# Substitutions in a nanobody against a Brevundimonas DUF86 protein

Target, a DUF86 domain-containing protein from Brevundimonas sp.: MPFDRGDLDYFDSMIEAAERIFRYIGPMSEAEFINRMIVFDAVCLNLIRIGEAARFLSEAAKAALPETHWPDVVTLRNRIAHGYASLDARIIWLTATKDVPELATRISALMERPD

Starting nanobody (VHH): QVQLQESGGGLVMTGGSLRLSCAVSGRTSSLKNMAWFRQAPGKEREFVSGMMLLFDITYSADSVKDRFTISRDKTKNTVYLQMNSLKPEDTAVYYCAAVESSYIASMRDPDAIDYWGQGTQVTVSS

Co-folded model of the target and the binder:
């Protein structure tokens, strides 16, 4: 691995948060998600966790996943925490069901490489 | 590039059980989500159960969630649907479905499915 144990811990945290998002959403449609405030809040919390972990990744770790637009991931925490009352639930839905699965797939593939 | 082949369908009495299998071959590493759909006579194809392959997280339609379980065997590249407490309204052709997109909602949308199996008939008699 070209990066240290701290980066691995942050990647593990991001994967764990992603898994929680997928379990909380379950079989919901977008319409159901928008109306389930407890699930919406839980998803937002885990998106914040992903953004926070990404903020602490080294540049070497980020460079290992060049297809990820890291500025968007890193700022995710602040966008949700500071703008919570005005969050667009449709944007949160797409982030959680499209962008996060894509990111989690890339991180998981990286973590399984022998080198 | 991906082929899906269902098996295990048949005739079963109300209250009985069946296990469907879906053998997956070809470029299986490209798949992100798998699902089972069913189509009863005169009805549209409907989502039954699905799996996000990254974490083996499963999703089931409300009508079956306490009775049907999707699972897989990675070593055999096979996805299963265990169907318990079968009812006459479960009578349908059951289809295995696979999706290359990591977008979770794709597994529930028949128009977003990349690969379909041929289907296997399940008939539940009184």
């Amino acid at each position: 691995m070209p990066f240290d144990r701290g980066d691995l811990d942050y990647f593990d945290s991001m994967i764990e948060a992603a898994e929680r998002i997928f379990r909380y959403i379950g079989p919901m449609s977008e319409a159901e998600f928008i109306n389930r405030m407890i699930v919406f809040d839980a998803v937002c919390l885990n998106l914040i966790r992903i953004g926070e972990a990404a903020r602490f990744l080294s540049e070497a770790a980020k460079a290992a996943l060049p297809e990820t637009h890291w500025p968007d991931v890193v700022t995710l925490r602040n966008r949700i925490a500071h703008g919570y009352a005005s969050l667009d639930a449709r944007i949160i839905w797409l982030t959680a069901t499209k962008d996060v699965p894509e990111l989690a797939t890339r991180i998981s593939a990286l973590m399984e490489r022998p080198d | 590039q991906v082929q899906l082949q269902e098996s295990g369908g048949g005739l079963v009495m109300t209250g009985g059980s069946l296990r469907l299998s879906c053998a997956v071959s070809g470029r299986t590493s490209s798949l992100k989500n798998m699902a089972w759909f069913r189509q009863a006579p005169g009805k549209e194809r409907e989502f039954v159960s699905g799996m996000m392959l990254l974490f083996d997280i499963t999703y089931s339609a409300d009508s079956v969630k306490d009775r049907f379980t999707i699972s897989r065997d990675k070593t055999k590249n096979t996805v299963y649907l265990q169907m318990n407490s079968l009812k006459p309204e479960d009578t349908a052709v059951y289809y295995c479905a696979a999706v290359e997109s990591s977008y979770i909602a794709s597994m529930r949308d028949p128009d977003a499915i990349d690969y379909w199996g041929q289907g296997t008939q399940v008939t539940v008699s009184s």

The site was mostly helical, with a loop running from Gly26 to Ser29. The binder's CDR2 covered target Phe22 and its neighbours, while CDR3 lay along Thr97, Lys98 and Pro101 and reached the loop. Binder Lys32, in CDR1, touched target Thr105. Numbering is sequential along each chain and follows no antibody scheme.

All structures and outcomes here came from prediction, and none was confirmed by experiment. Each step was built on and compared with the current lead, initially the starting design.

## Step 1: Y59I and Y103W

Y59I with Y103W underperformed badly in silico. Binder Tyr59 had rested on target Gly26 and Pro27, and binder Tyr103 on Thr97 and Lys98. With one ring removed and the other enlarged, the nanobody could not be placed reliably, and neither substitution could be singled out.

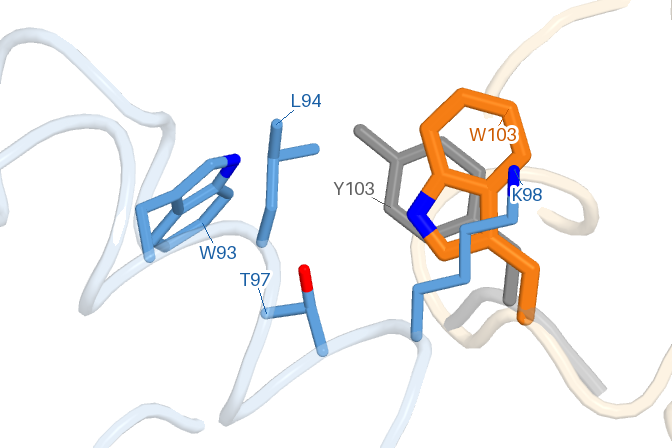
Y103W near target Trp93, Leu94, Thr97 and Lys98, with the old side chain gray, the new one orange and target residues blue. Dashes in these pictures mark polar contacts in a single prediction; some don't hold up in repeat predictions, and the text doesn't count them.

## Step 2: F55Y and S102D

F55Y and S102D came out far behind in the prediction. Binder Phe55 had lain against target Ile15, Glu19 and Phe22, and binder Ser102 against Pro101. The variant's placement was uncertain. Burying either a new hydroxyl or a charge could have been costly.

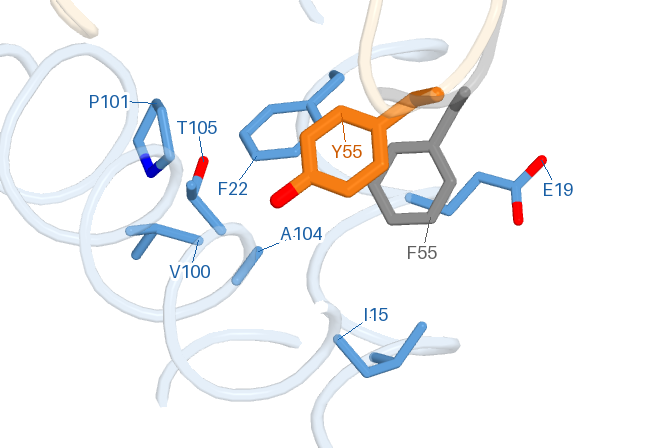
F55Y, overlaid on the earlier pose, near target Ile15, Glu19 and Phe22.

## Step 3: S102G

S102G was predicted to impair binding severely, and gave no dependable pose. Glycine removed the side chain that had met target Pro101 and may also have made CDR3 too flexible.

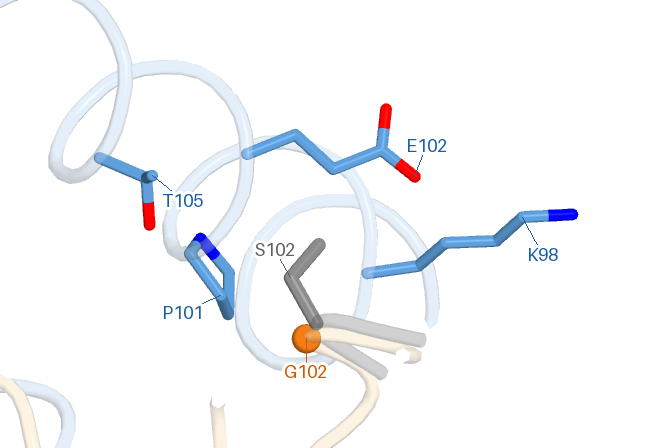
S102G near target Lys98, Pro101, Glu102 and Thr105.

## Step 4: Y59R

With Y59R, the design fell far behind in the prediction. The binding geometry became unclear. A flexible, charged arginine was probably a poor replacement for the flat ring over target Gly26 and Pro27.

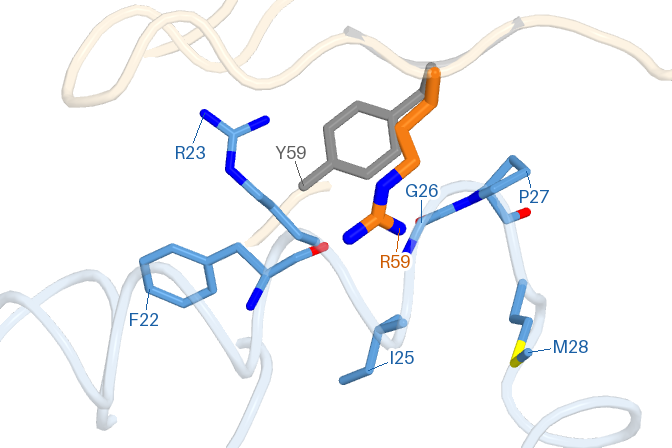
Y59R, overlaid on the earlier pose, near target Phe22, Gly26 and Pro27.

## Step 5: F55I and S102K

The F55I and S102K pair underperformed by a wide margin in silico. It removed the ring beside target Phe22 and put a long, charged chain where serine had met Pro101. No trustworthy complex emerged to separate the effects.

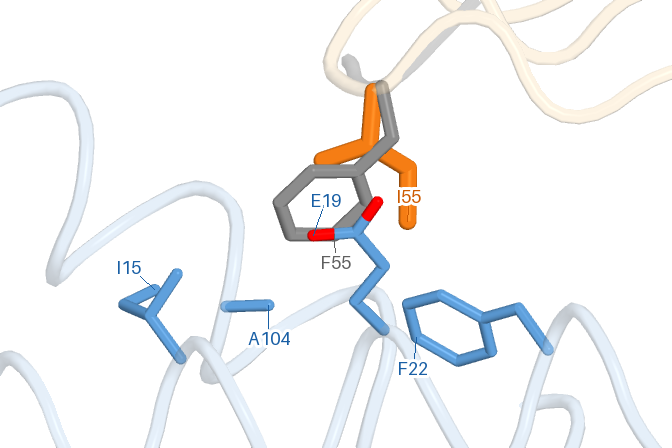
F55I, overlaid on the earlier pose, near target Ile15, Glu19, Phe22 and Ala104.

## Step 6: R108L

R108L was predicted to impair binding. Binder Arg108 had touched target Pro27 and hydrogen-bonded to the backbone of Pro27 and Met28. A leucine side chain cannot make such bonds, which may explain why the pose became doubtful.

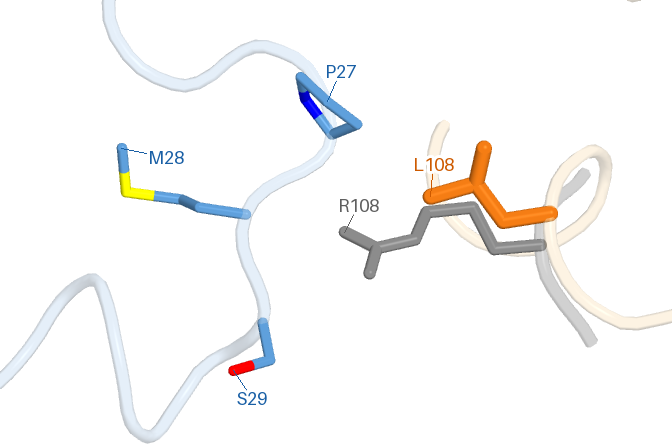
R108L near target Pro27, Met28 and Ser29.

## Step 7: Y59W

Y59W came out behind in the prediction. Binder Trp59 still covered target Gly26 and Pro27, and added a hydrogen bond to the Gly26 backbone. These contacts did not explain the decline, though the larger ring may have fitted less comfortably.

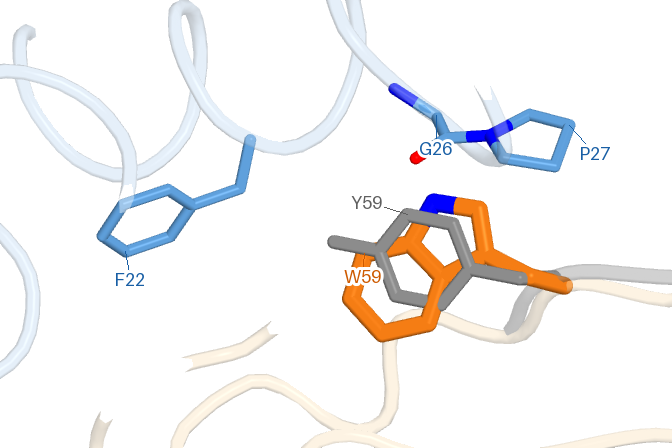
Y59W near target Phe22, Gly26 and Pro27.

## Step 8: F55L and S102W

Together, F55L and S102W were predicted to impair binding sharply. The model found no convincing arrangement. Leucine offered less surface to target Ile15, Glu19 and Phe22, while tryptophan may have crowded Pro101.

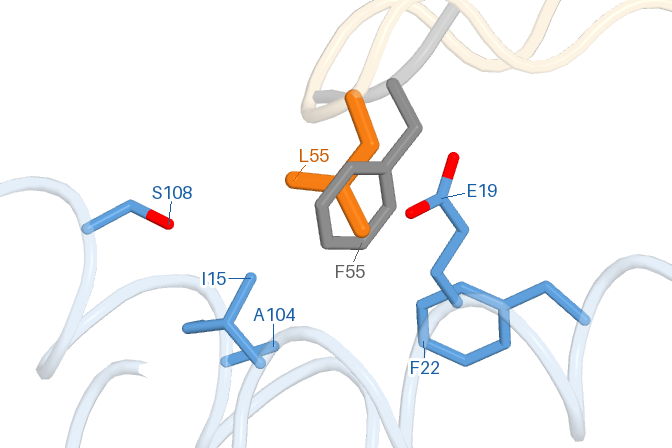
F55L near target Ile15, Glu19, Phe22 and Ala104.

## Step 9: S102R and I104V

S102R plus I104V strongly underperformed in silico. Binder Ile104 had contacted target Phe22 and Pro101 and shared a backbone hydrogen bond with Thr97. Valine shortened this side chain while arginine added bulk beside Pro101, and either could account for the unreliable pose.

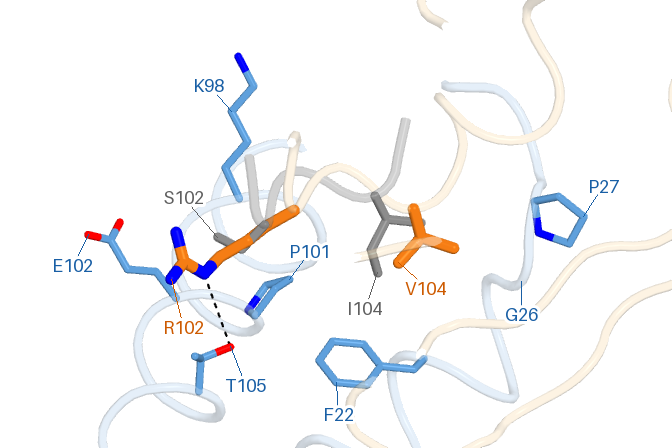
S102R and I104V near target Phe22, Lys98, Pro101 and Glu102.

## Step 10: L54F

L54F left the design far behind in the prediction. Binder Leu54 had leaned on target Ala104, whereas the variant had no well-defined placement. A rigid ring may have been too bulky against this helix.

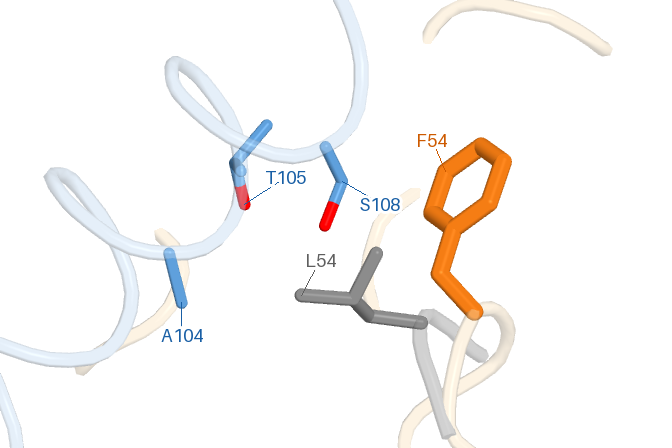
L54F, overlaid on the earlier pose, near target Ala104, Thr105 and Ser108.

## Step 11: I104L

I104L outperformed the starting design in silico and became the current lead. Binder Leu104 kept the contacts with target Phe22 and Pro101 and the backbone bond to Thr97, although binder Arg108 lost its bond to Met28. The contacts alone did not explain the gain; leucine's different branching perhaps suited this hydrophobic patch.

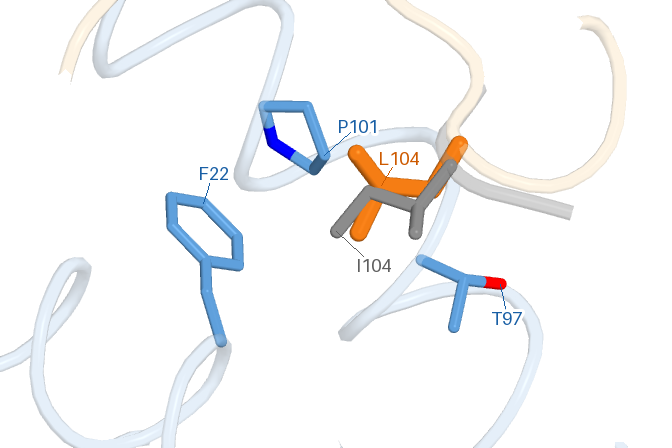
I104L near target Phe22, Thr97 and Pro101.

## Step 12: S102G

Applied to the Leu104 design, S102G came out far behind in the prediction. As in step 3, removing the serine that met target Pro101 left the pose uncertain.

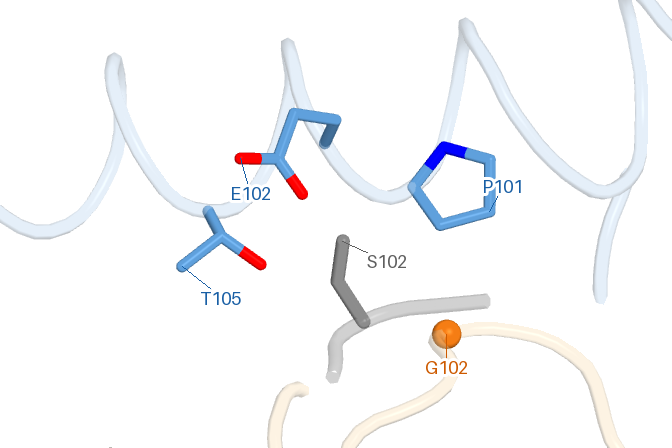
S102G near target Pro101, Glu102 and Thr105.

## Step 13: L54F and S102N

L54F combined with S102N underperformed heavily in silico. Both enlarged side chains facing one target helix, at Ala104 and Pro101 respectively, and no credible pose resulted. L54F had fared similarly alone, so this revealed little about asparagine.

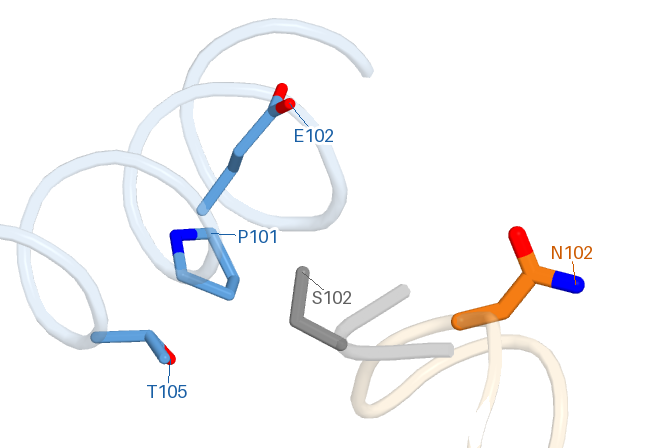
S102N, overlaid on the earlier pose, near target Pro101, Glu102 and Thr105.

## Step 14: Y103D

Y103D was predicted to improve binding and was carried forward with I104L. Binder Asp103 gave up tyrosine's contact with target Thr97 but stayed against Lys98, and binder Arg108 regained its bond to the Met28 backbone. A negative charge beside lysine plausibly helped, although no salt bridge was identified.

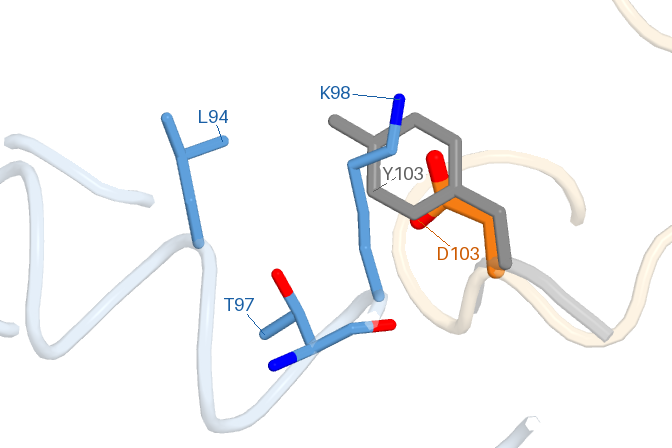
Y103D near target Leu94, Thr97 and Lys98.

## Step 15: L54N and D103E

L54N with D103E came out about level in the prediction, and the current lead stood. Binder Glu103 kept an acid against target Lys98, while binder Asn54 left Ala104 and only grazed Thr105. Binder Phe55 traded Ile15 for Ala104, and binder Ile57 gained Glu19. The substitutions may each have been neutral, or may have offset one another.

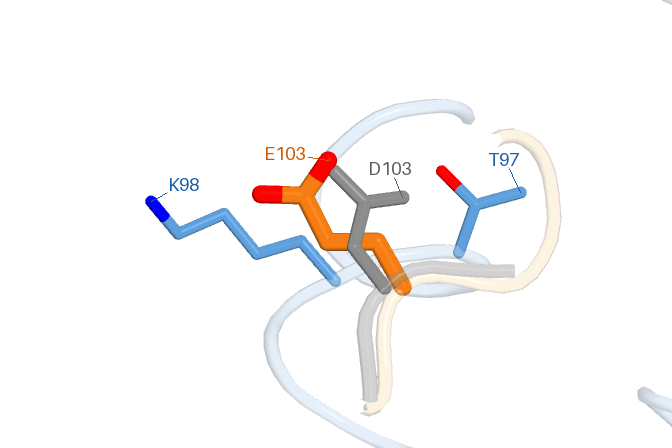
D103E near target Thr97 and Lys98.

## Step 16: L54Y and I57A

A large impairment of binding was predicted for L54Y with I57A. Binder Tyr54 moved from target Ala104 to Thr105, Ser108 and Ala109, and binder Phe55 gained Ala104, Thr105 and Ser108. Binder Ala57, however, scarcely reached Phe22 and lost isoleucine's contact with Arg23. Thinner coverage of Phe22, a bulky ring at position 54, or both may have outweighed the new contacts.

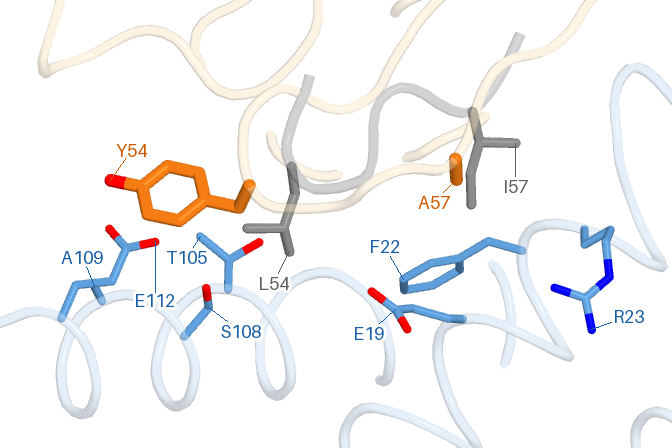
L54Y and I57A near target Phe22, Arg23, Thr105, Ser108 and Ala109.

## Step 17: L54N and Y59F

L54N and Y59F came out ahead in the prediction, and both were kept. In the preceding lead, binder Tyr59 had hydrogen-bonded to the backbone of target Phe22. Phe59 lost that bond but packed against Phe22 as well as Gly26 and Pro27. Binder Asn54 left Ala104 and just brushed Thr105 and Ser108.

As in step 15, binder Phe55 exchanged Ile15 for Ala104 and binder Ile57 gained Glu19. Binder Leu104 also lost Pro101. Closer aromatic packing around Phe22 was a plausible source of the gain, but neither substitution was tested alone.

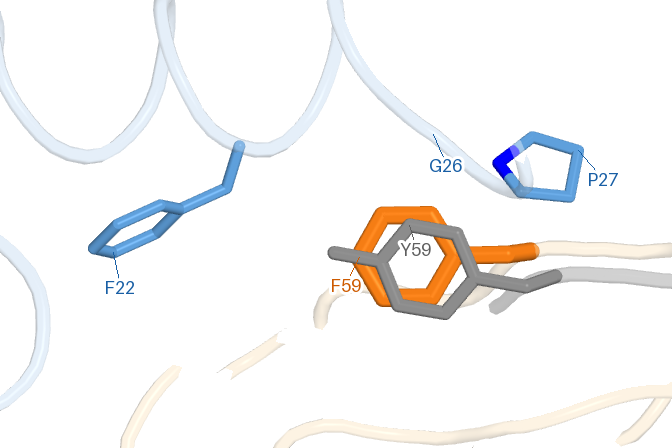
Y59F near target Phe22, Gly26 and Pro27.

## The final design

The best design overall carried L54N, Y59F, Y103D and I104L. It far outperformed the starting nanobody in silico, and its interface was predicted with confidence.

Final sequence: QVQLQESGGGLVMTGGSLRLSCAVSGRTSSLKNMAWFRQAPGKEREFVSGMMLNFDITFSADSVKDRFTISRDKTKNTVYLQMNSLKPEDTAVYYCAAVESSDLASMRDPDAIDYWGQGTQVTVSS

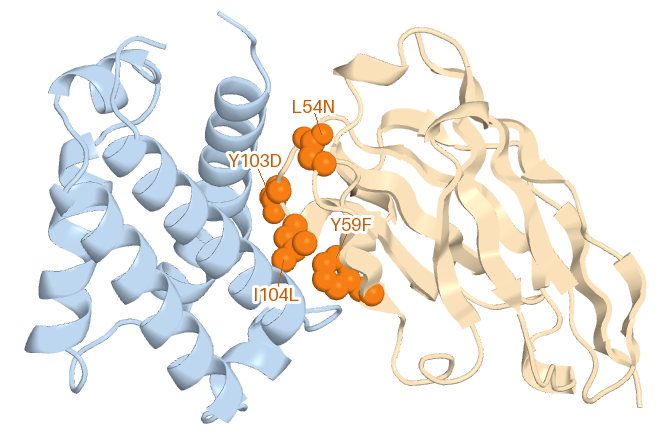
The final complex, with the target pale blue, the binder pale orange and side chains that differ from the start as orange spheres.

## What the predictions favor against this target

The predictions favored hydrophobic cover for target Phe22, supplied by binder Met52, Phe55, Ile57, Phe59 and Leu104. Leucine was preferred to isoleucine at position 104, retaining the backbone bond to target Thr97. Position 59 suited a six-membered aromatic ring over Gly26 and Pro27. Phe55 and Ile57 appeared worth keeping, though they were only ever changed alongside other positions.

Around that core, the favored binder had an acid at position 103 beside target Lys98, Arg108 bonding to the backbone of Pro27 and Met28, and a small serine at position 102 against Pro101. Position 54 tolerated asparagine with little direct contact.

The predictions argued against aromatic bulk at binder position 54, arginine or tryptophan at 59, glycine at 102 and leucine at 108. Larger residues at 102 also fared poorly, though always in pairs. Extra contacts or hydrogen bonds did not by themselves ensure better predicted binding.